The target is an iron-sulfur cluster assembly accessory protein from a Nitrospirota bacterium.

Target sequence: MLKISEVAAEKAKEILKAEGKEGWGLRIFIHGSGCCGPSYGMDIDEKAAEGDQTVETNGLKVFCDSEAFASLTDKEMDFIKTEQGEGFVINNVGGTAPSCGSGCSGCED

The site spans a helix bearing Lys11, Ile15 and Glu19, strands that include His31, Ser39 to Ile44, Phe79 and Glu86 to Ile90, and a loop at Gln84 and Gly85. The binder is a nanobody, whose variable loops are called CDR1, CDR2 and CDR3. Residues are numbered sequentially along each chain.

Starting nanobody: DVQLQESGGGLVQAGGSLRLSCAASGSIFLLQEVGWWRQAPGKEREFVARISMLLGTILADSVKGRFTISIDSAENTLALQMNRLKPEDTAVYYCFAIRRGEYWGQGTQVTVSS

The structures and the effects on binding are all computational predictions, and none has been measured experimentally. Each trial builds on the best design so far, called the reference, and is compared with it. Replacements are always in the binder. The first reference is the starting nanobody, whose placement on the target is uncertain.

Trial 1 puts glutamine in place of Ser27 and methionine in place of Leu30, both in CDR1, and ranks worse. One polar side chain grows, and a branched hydrophobic one becomes a flexible chain. Neither design docks reliably, so contacts cannot explain the decline.

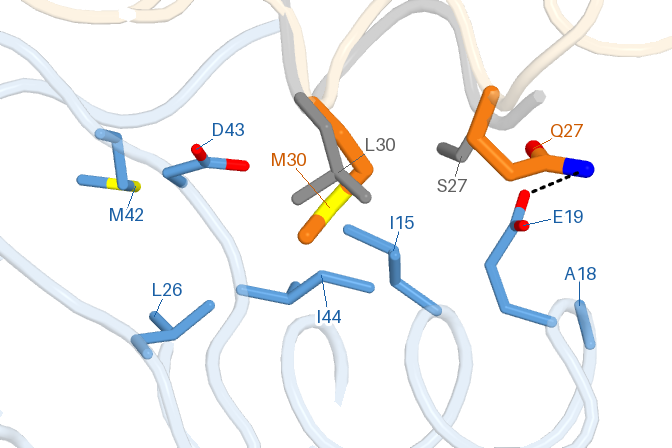
Binder Gln27 and Met30 are shown with target Ile15, Glu19 and Met42, with old side chains in gray, new ones in orange and target residues in blue. Each close-up shows one of several predicted models, with close polar atoms joined by dashes; only those that persist from model to model count as bonds in the text.

Trial 2 has leucine in place of Phe29, methionine in place of Leu54 and alanine in place of Leu55. Predicted binding is about the same. CDR1 loses a ring and CDR2 some bulk, but all three positions stay nonpolar. The placement remains unresolved, and the replacements are not kept.

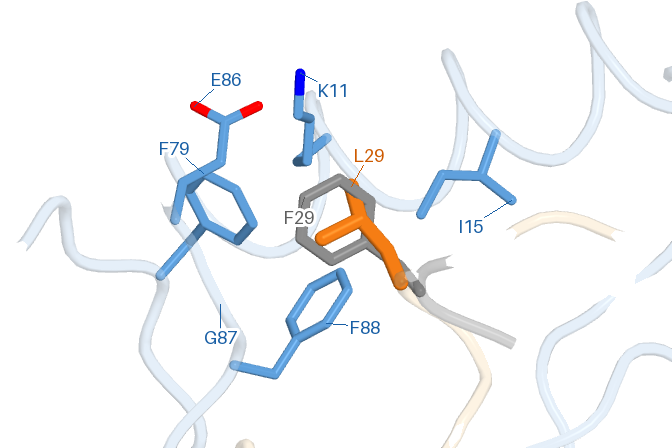
Leucine in place of binder Phe29 is shown with target Ile15, Phe79 and Phe88.

In trial 3, tyrosine in place of Phe29, tryptophan in place of Met53 and lysine in place of Arg99 are together predicted to be harmless, without a gain. CDR1 keeps an aromatic ring and CDR3 a positive charge, which may make those changes easy to tolerate, though there are no dependable contacts to check.

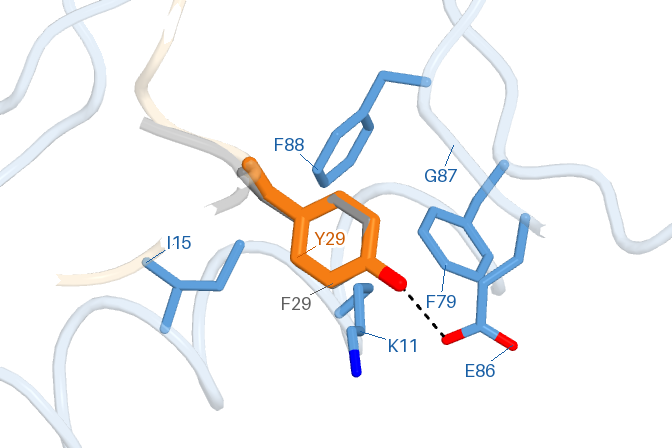
Tyrosine in place of binder Phe29 appears with target Lys11, Ile15 and Phe88.

Trial 4, with valine in place of Phe29 and valine in place of Met53, ranks about level with the reference. The binder still has no settled position. Both a larger and a smaller side chain at CDR2 position 53 have now passed with little net effect.

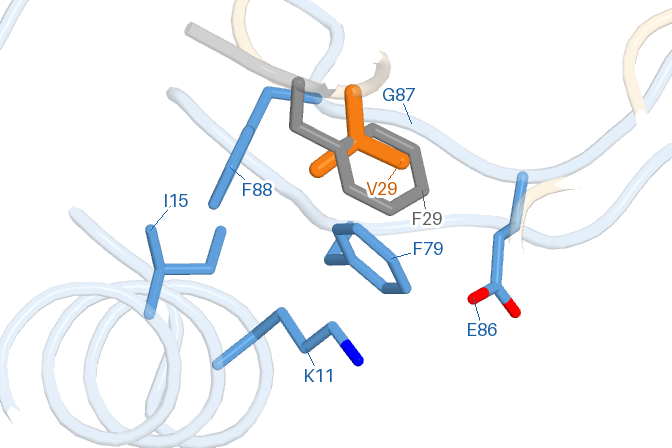
Valine in place of binder Phe29 is drawn with target Ile15, Phe79 and Phe88.

Trial 5 combines leucine in place of Phe29, valine in place of Leu30 and lysine in place of Arg100. Predicted binding is weaker. The docking is too uncertain to say why, but leucine at 29 is tolerated in trial 2, so suspicion falls on position 30 or on position 100 in CDR3.

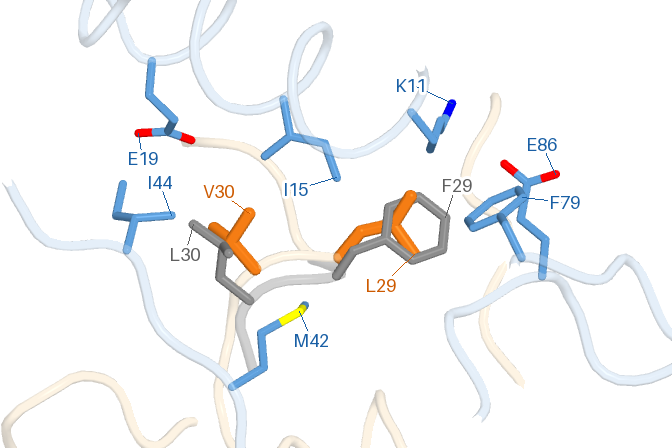
The binder replacements Leu29 and Val30 are shown with target Ile15, Met42, Ile44 and Phe79.

With asparagine in place of Leu30 and lysine in place of Arg100, the trial 6 design is expected to be a weaker binder. Asparagine is close to leucine in size but polar, while lysine preserves arginine's charge. Lost hydrophobic surface is a possible cause, unconfirmed by any trustworthy contact.

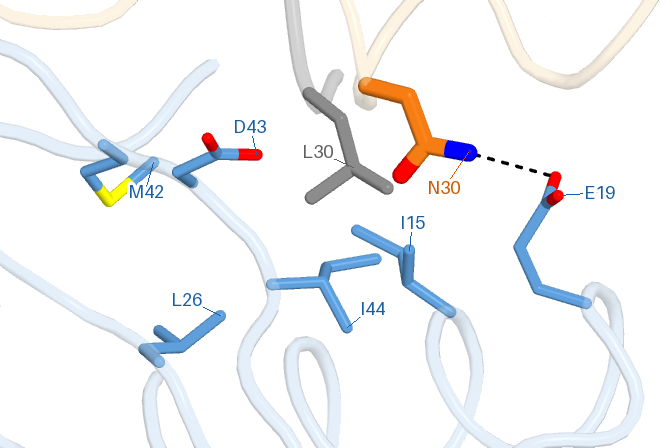
Asparagine in place of binder Leu30 appears with target Ile15, Met42 and Ile44.

Trial 7 puts asparagine in place of Ser27, tryptophan in place of Phe29 and isoleucine in place of Leu54. The ranking hardly moves. This variant does have readable contacts: its Trp29 lies against target Lys11, Ile15, Phe79, Glu86, Gly87 and Phe88, a patch whose nonpolar side chains could suit a large ring. Binder Asn27 grazes the target helix, and Ile54 rests on target Tyr40. These contacts bring no net advantage, and the reference stays.

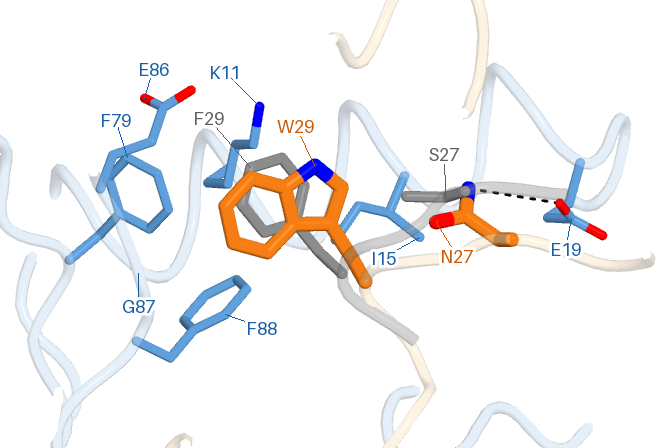
The binder replacements Trp29 and Asn27 are shown with target Ile15, Glu19, Phe79 and Phe88.

In trial 8, alanine in place of Gly26 and valine in place of Leu30 are predicted to be harmful as a pair. Alanine restricts the CDR1 backbone more than glycine does, and valine has less reach than leucine. Either could matter, and the uncertain placement cannot distinguish them.

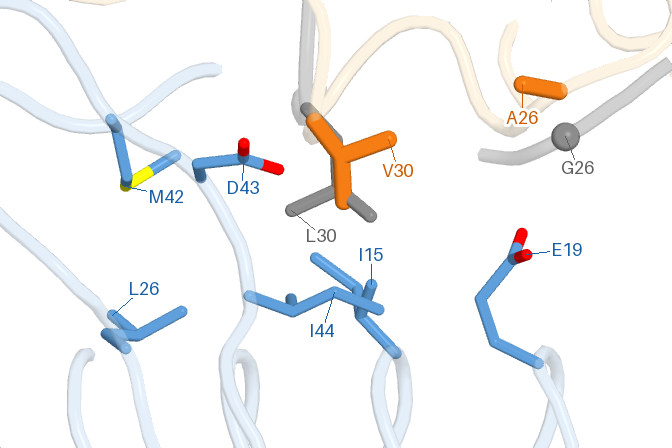
The binder replacements Ala26 and Val30 are drawn with target Ile15, Glu19 and Ile44.

Trial 9 has valine in place of Phe29, tryptophan in place of Met53 and serine in place of Leu54. Predicted binding is essentially unchanged. The complex is again poorly defined, so the tolerance may only mean that the reference has few firm contacts to lose at these positions.

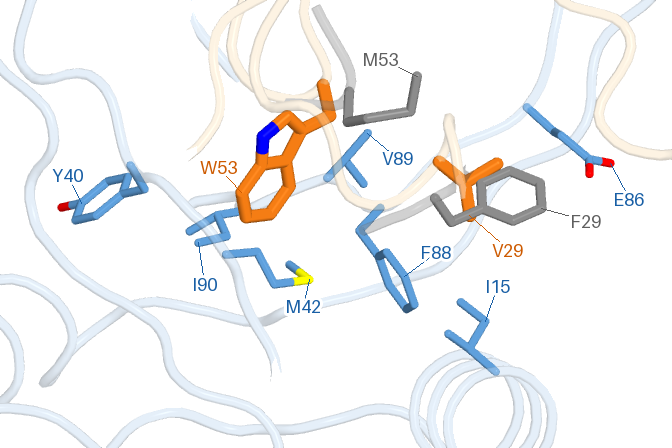
The binder replacements Val29 and Trp53 appear with target Ile15, Tyr40, Phe88 and Ile90.

Trial 10, with tyrosine in place of Ser27, isoleucine in place of Leu54 and leucine in place of Arg100, ranks worse. No reliable contacts account for this. Since isoleucine at 54 is tolerated in trial 7, the added bulk in CDR1 or the loss of arginine in CDR3 seems the likelier cause.

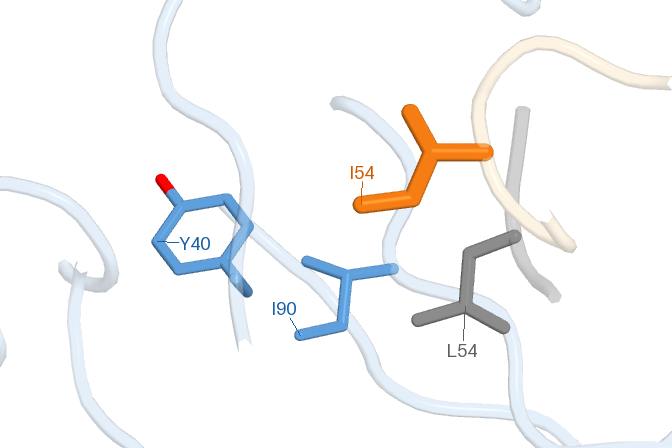
Isoleucine in place of binder Leu54 is shown with target Tyr40 and Ile90, with the old binder laid onto the new pose.

Trial 11 pairs asparagine in place of Leu30 with tyrosine in place of Arg100, and predicted binding is weaker. The placement is again doubtful. Every variant lacking Leu30 or Arg100 has ranked worse, which argues for keeping both, although neither has been replaced alone.

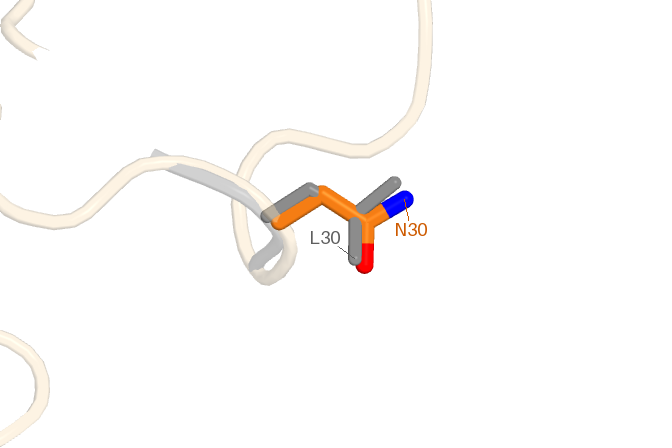
Asparagine in place of binder Leu30 is shown with the old binder laid onto the new pose and no target residue near enough to draw.

Trial 12 puts isoleucine in place of Ser52 and tyrosine in place of Leu54, both in CDR2. The design ranks better. The binder now takes a defined position, with Tyr54 against target Tyr40, Gly41, Met42, Phe88 and Ile90, a largely hydrophobic strand surface that plausibly suits a broad ring. Binder Ile52 only brushes target Ser39. Tyrosine makes the more extensive contact, but isoleucine could shape the loop, so the credit belongs to the pair. Both are carried into the new reference.

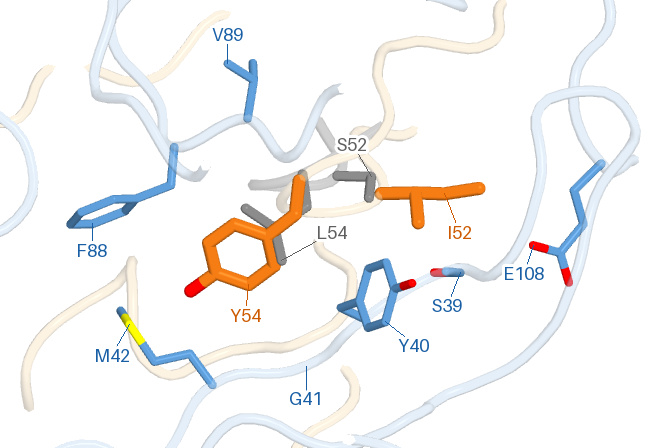
The binder replacements Ile52 and Tyr54 are drawn with target Ser39, Tyr40, Met42 and Phe88.

Trial 13 has methionine in place of Tyr54, alanine in place of Thr57 and glutamate in place of Ile58, all in CDR2. Predicted binding is far stronger. Binder Met54 covers target Tyr40, Gly41, Phe88 and Ile90, giving up tyrosine's contact with Met42. Binder Ala57 sits against target Gln84, whereas threonine has no consistent partner. Binder Glu58 makes no lasting contact, losing isoleucine's slight touch on target Glu108 and Asp109.

Elsewhere, binder Ile51 also meets target Gln84, and framework Ser73 moves its hydrogen bond from target Glu86 to Lys11. A flexible methionine and a smaller residue at 57 may let the binder settle closer to the target loop. No replacement is isolated, however, and methionine at 54 comes with no gain in the different setting of trial 2. All three are kept, and this design becomes the reference.

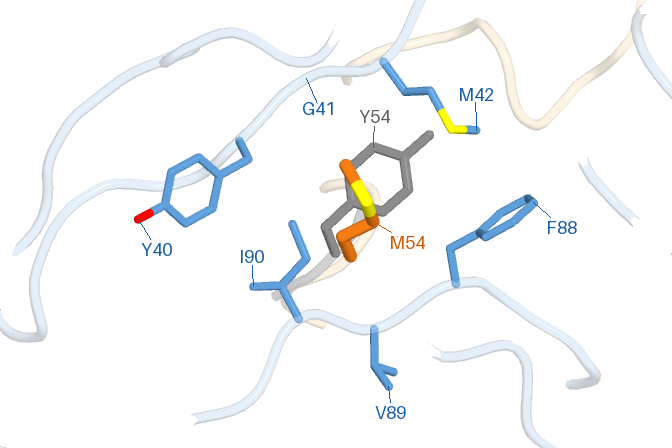
Methionine in place of binder Tyr54 appears with target Tyr40, Gly41, Phe88 and Ile90.

With methionine in place of Phe29, leucine in place of Gly56 and leucine in place of Ile98, trial 14 ranks far worse. In the reference, binder Phe29 nestles between the target's helix and strands, against Lys11, Ile15, Phe79, Glu86, Gly87 and Phe88. Binder Gly56 and Ile98 only skim target Gln84 and His31, respectively. The variant can no longer be placed reliably. Losing the ring may loosen CDR1, or leucine at 56 may crowd the target loop, but the three effects cannot be separated.

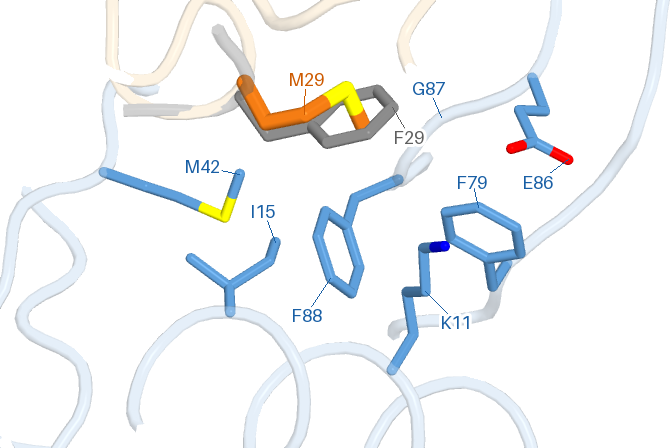
Methionine in place of binder Phe29 is shown with target Ile15, Phe79 and Phe88.

In trial 15, leucine in place of Ile51 and leucine in place of Arg99 are together predicted to be very harmful. Binder Arg99 forms a salt bridge with target Asp43 in the reference, which uncharged leucine cannot reproduce, and Ile51 leans on target Gln84. Neither new leucine holds a steady contact. Hydrogen bonds from binder Gln32 to the target Met42 backbone and from binder Glu33 to target His31 also vanish, as does the contact of Ala57 with target Gln84. The spread of losses suggests that the wider interface shifts.

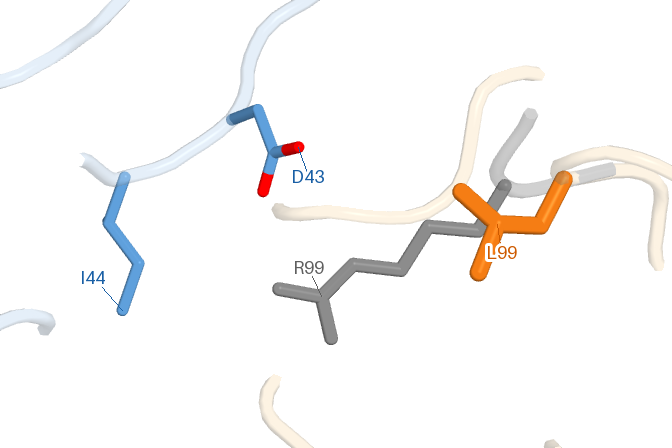
Leucine in place of binder Arg99 is drawn with target Asp43 and Ile44.

Trial 16 puts histidine in place of Phe29 and glutamate in place of Met54. This design is expected to be a much weaker binder. Its His29 still meets target Ile15, Phe79 and Phe88 but loses Lys11, Glu86 and Gly87, while Glu54 keeps only target Tyr40. The hydrogen bond from binder Glu33 to target His31 is lost too. Both replacements bring polar groups to hydrophobic patches, where shedding water is probably costly, though their shares of the decline are unknown.

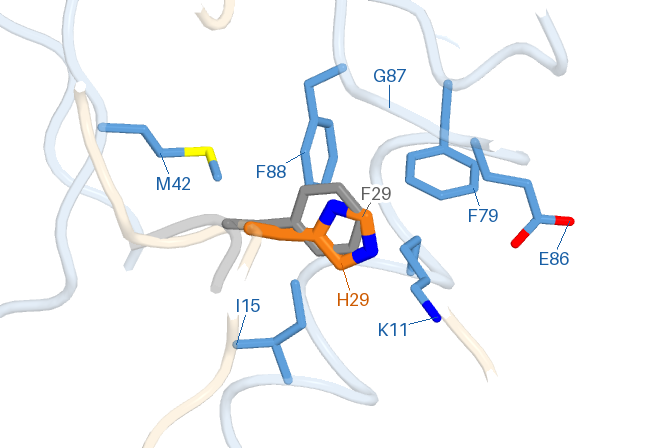
Histidine in place of binder Phe29 appears with target Lys11, Ile15, Phe79 and Phe88.

The best design overall comes from trial 13, with isoleucine in place of Ser52, methionine in place of Leu54, alanine in place of Thr57 and glutamate in place of Ile58. It ranks far better than the start, and its interface is predicted with moderate confidence.

Final nanobody: DVQLQESGGGLVQAGGSLRLSCAASGSIFLLQEVGWWRQAPGKEREFVARIIMMLGAELADSVKGRFTISIDSAENTLALQMNRLKPEDTAVYYCFAIRRGEYWGQGTQVTVSS

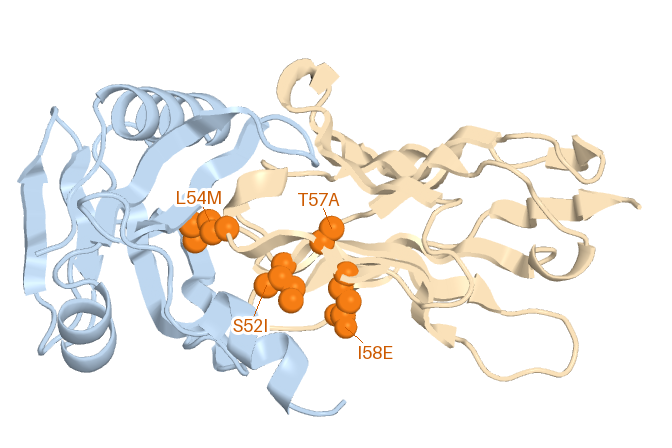
The whole final complex is shown with the target in pale blue, the binder in pale orange and the side chains that differ from the start as orange spheres.

For this target, the predictions favor hydrophobic side chains on three neighboring patches. Binder position 29 suits a nonpolar aromatic ring against target Ile15, Phe79 and Phe88. Position 30 suits leucine, which reaches target Ile15, Met42 and Ile44. Position 54 suits a sizable, uncharged side chain over target Tyr40, Phe88 and Ile90, with the best result from methionine accompanied by Ile52, Ala57 and Glu58.

Around these patches, the favored design supplies polar partners: Arg99 for target Asp43, Gln32 for the target Met42 backbone, Glu33 for target His31, Ser73 for target Lys11, and the Ser27 backbone for target Glu19. Binder Ile51, a small Ala57 and framework Ser70 gather around target Gln84, whose backbone forms a hydrogen bond with that of binder Ile71.

The predictions disfavor polar replacements at 29 and 54 together, and combinations that give up Leu30, Ile51, Arg100 or the positive charge at 99, though the final contacts do not explain Arg100. Removing the ring at 29 while adding bulk at 56 also looks risky. Because every trial changes several residues, these preferences are firmer for combinations than for any single position.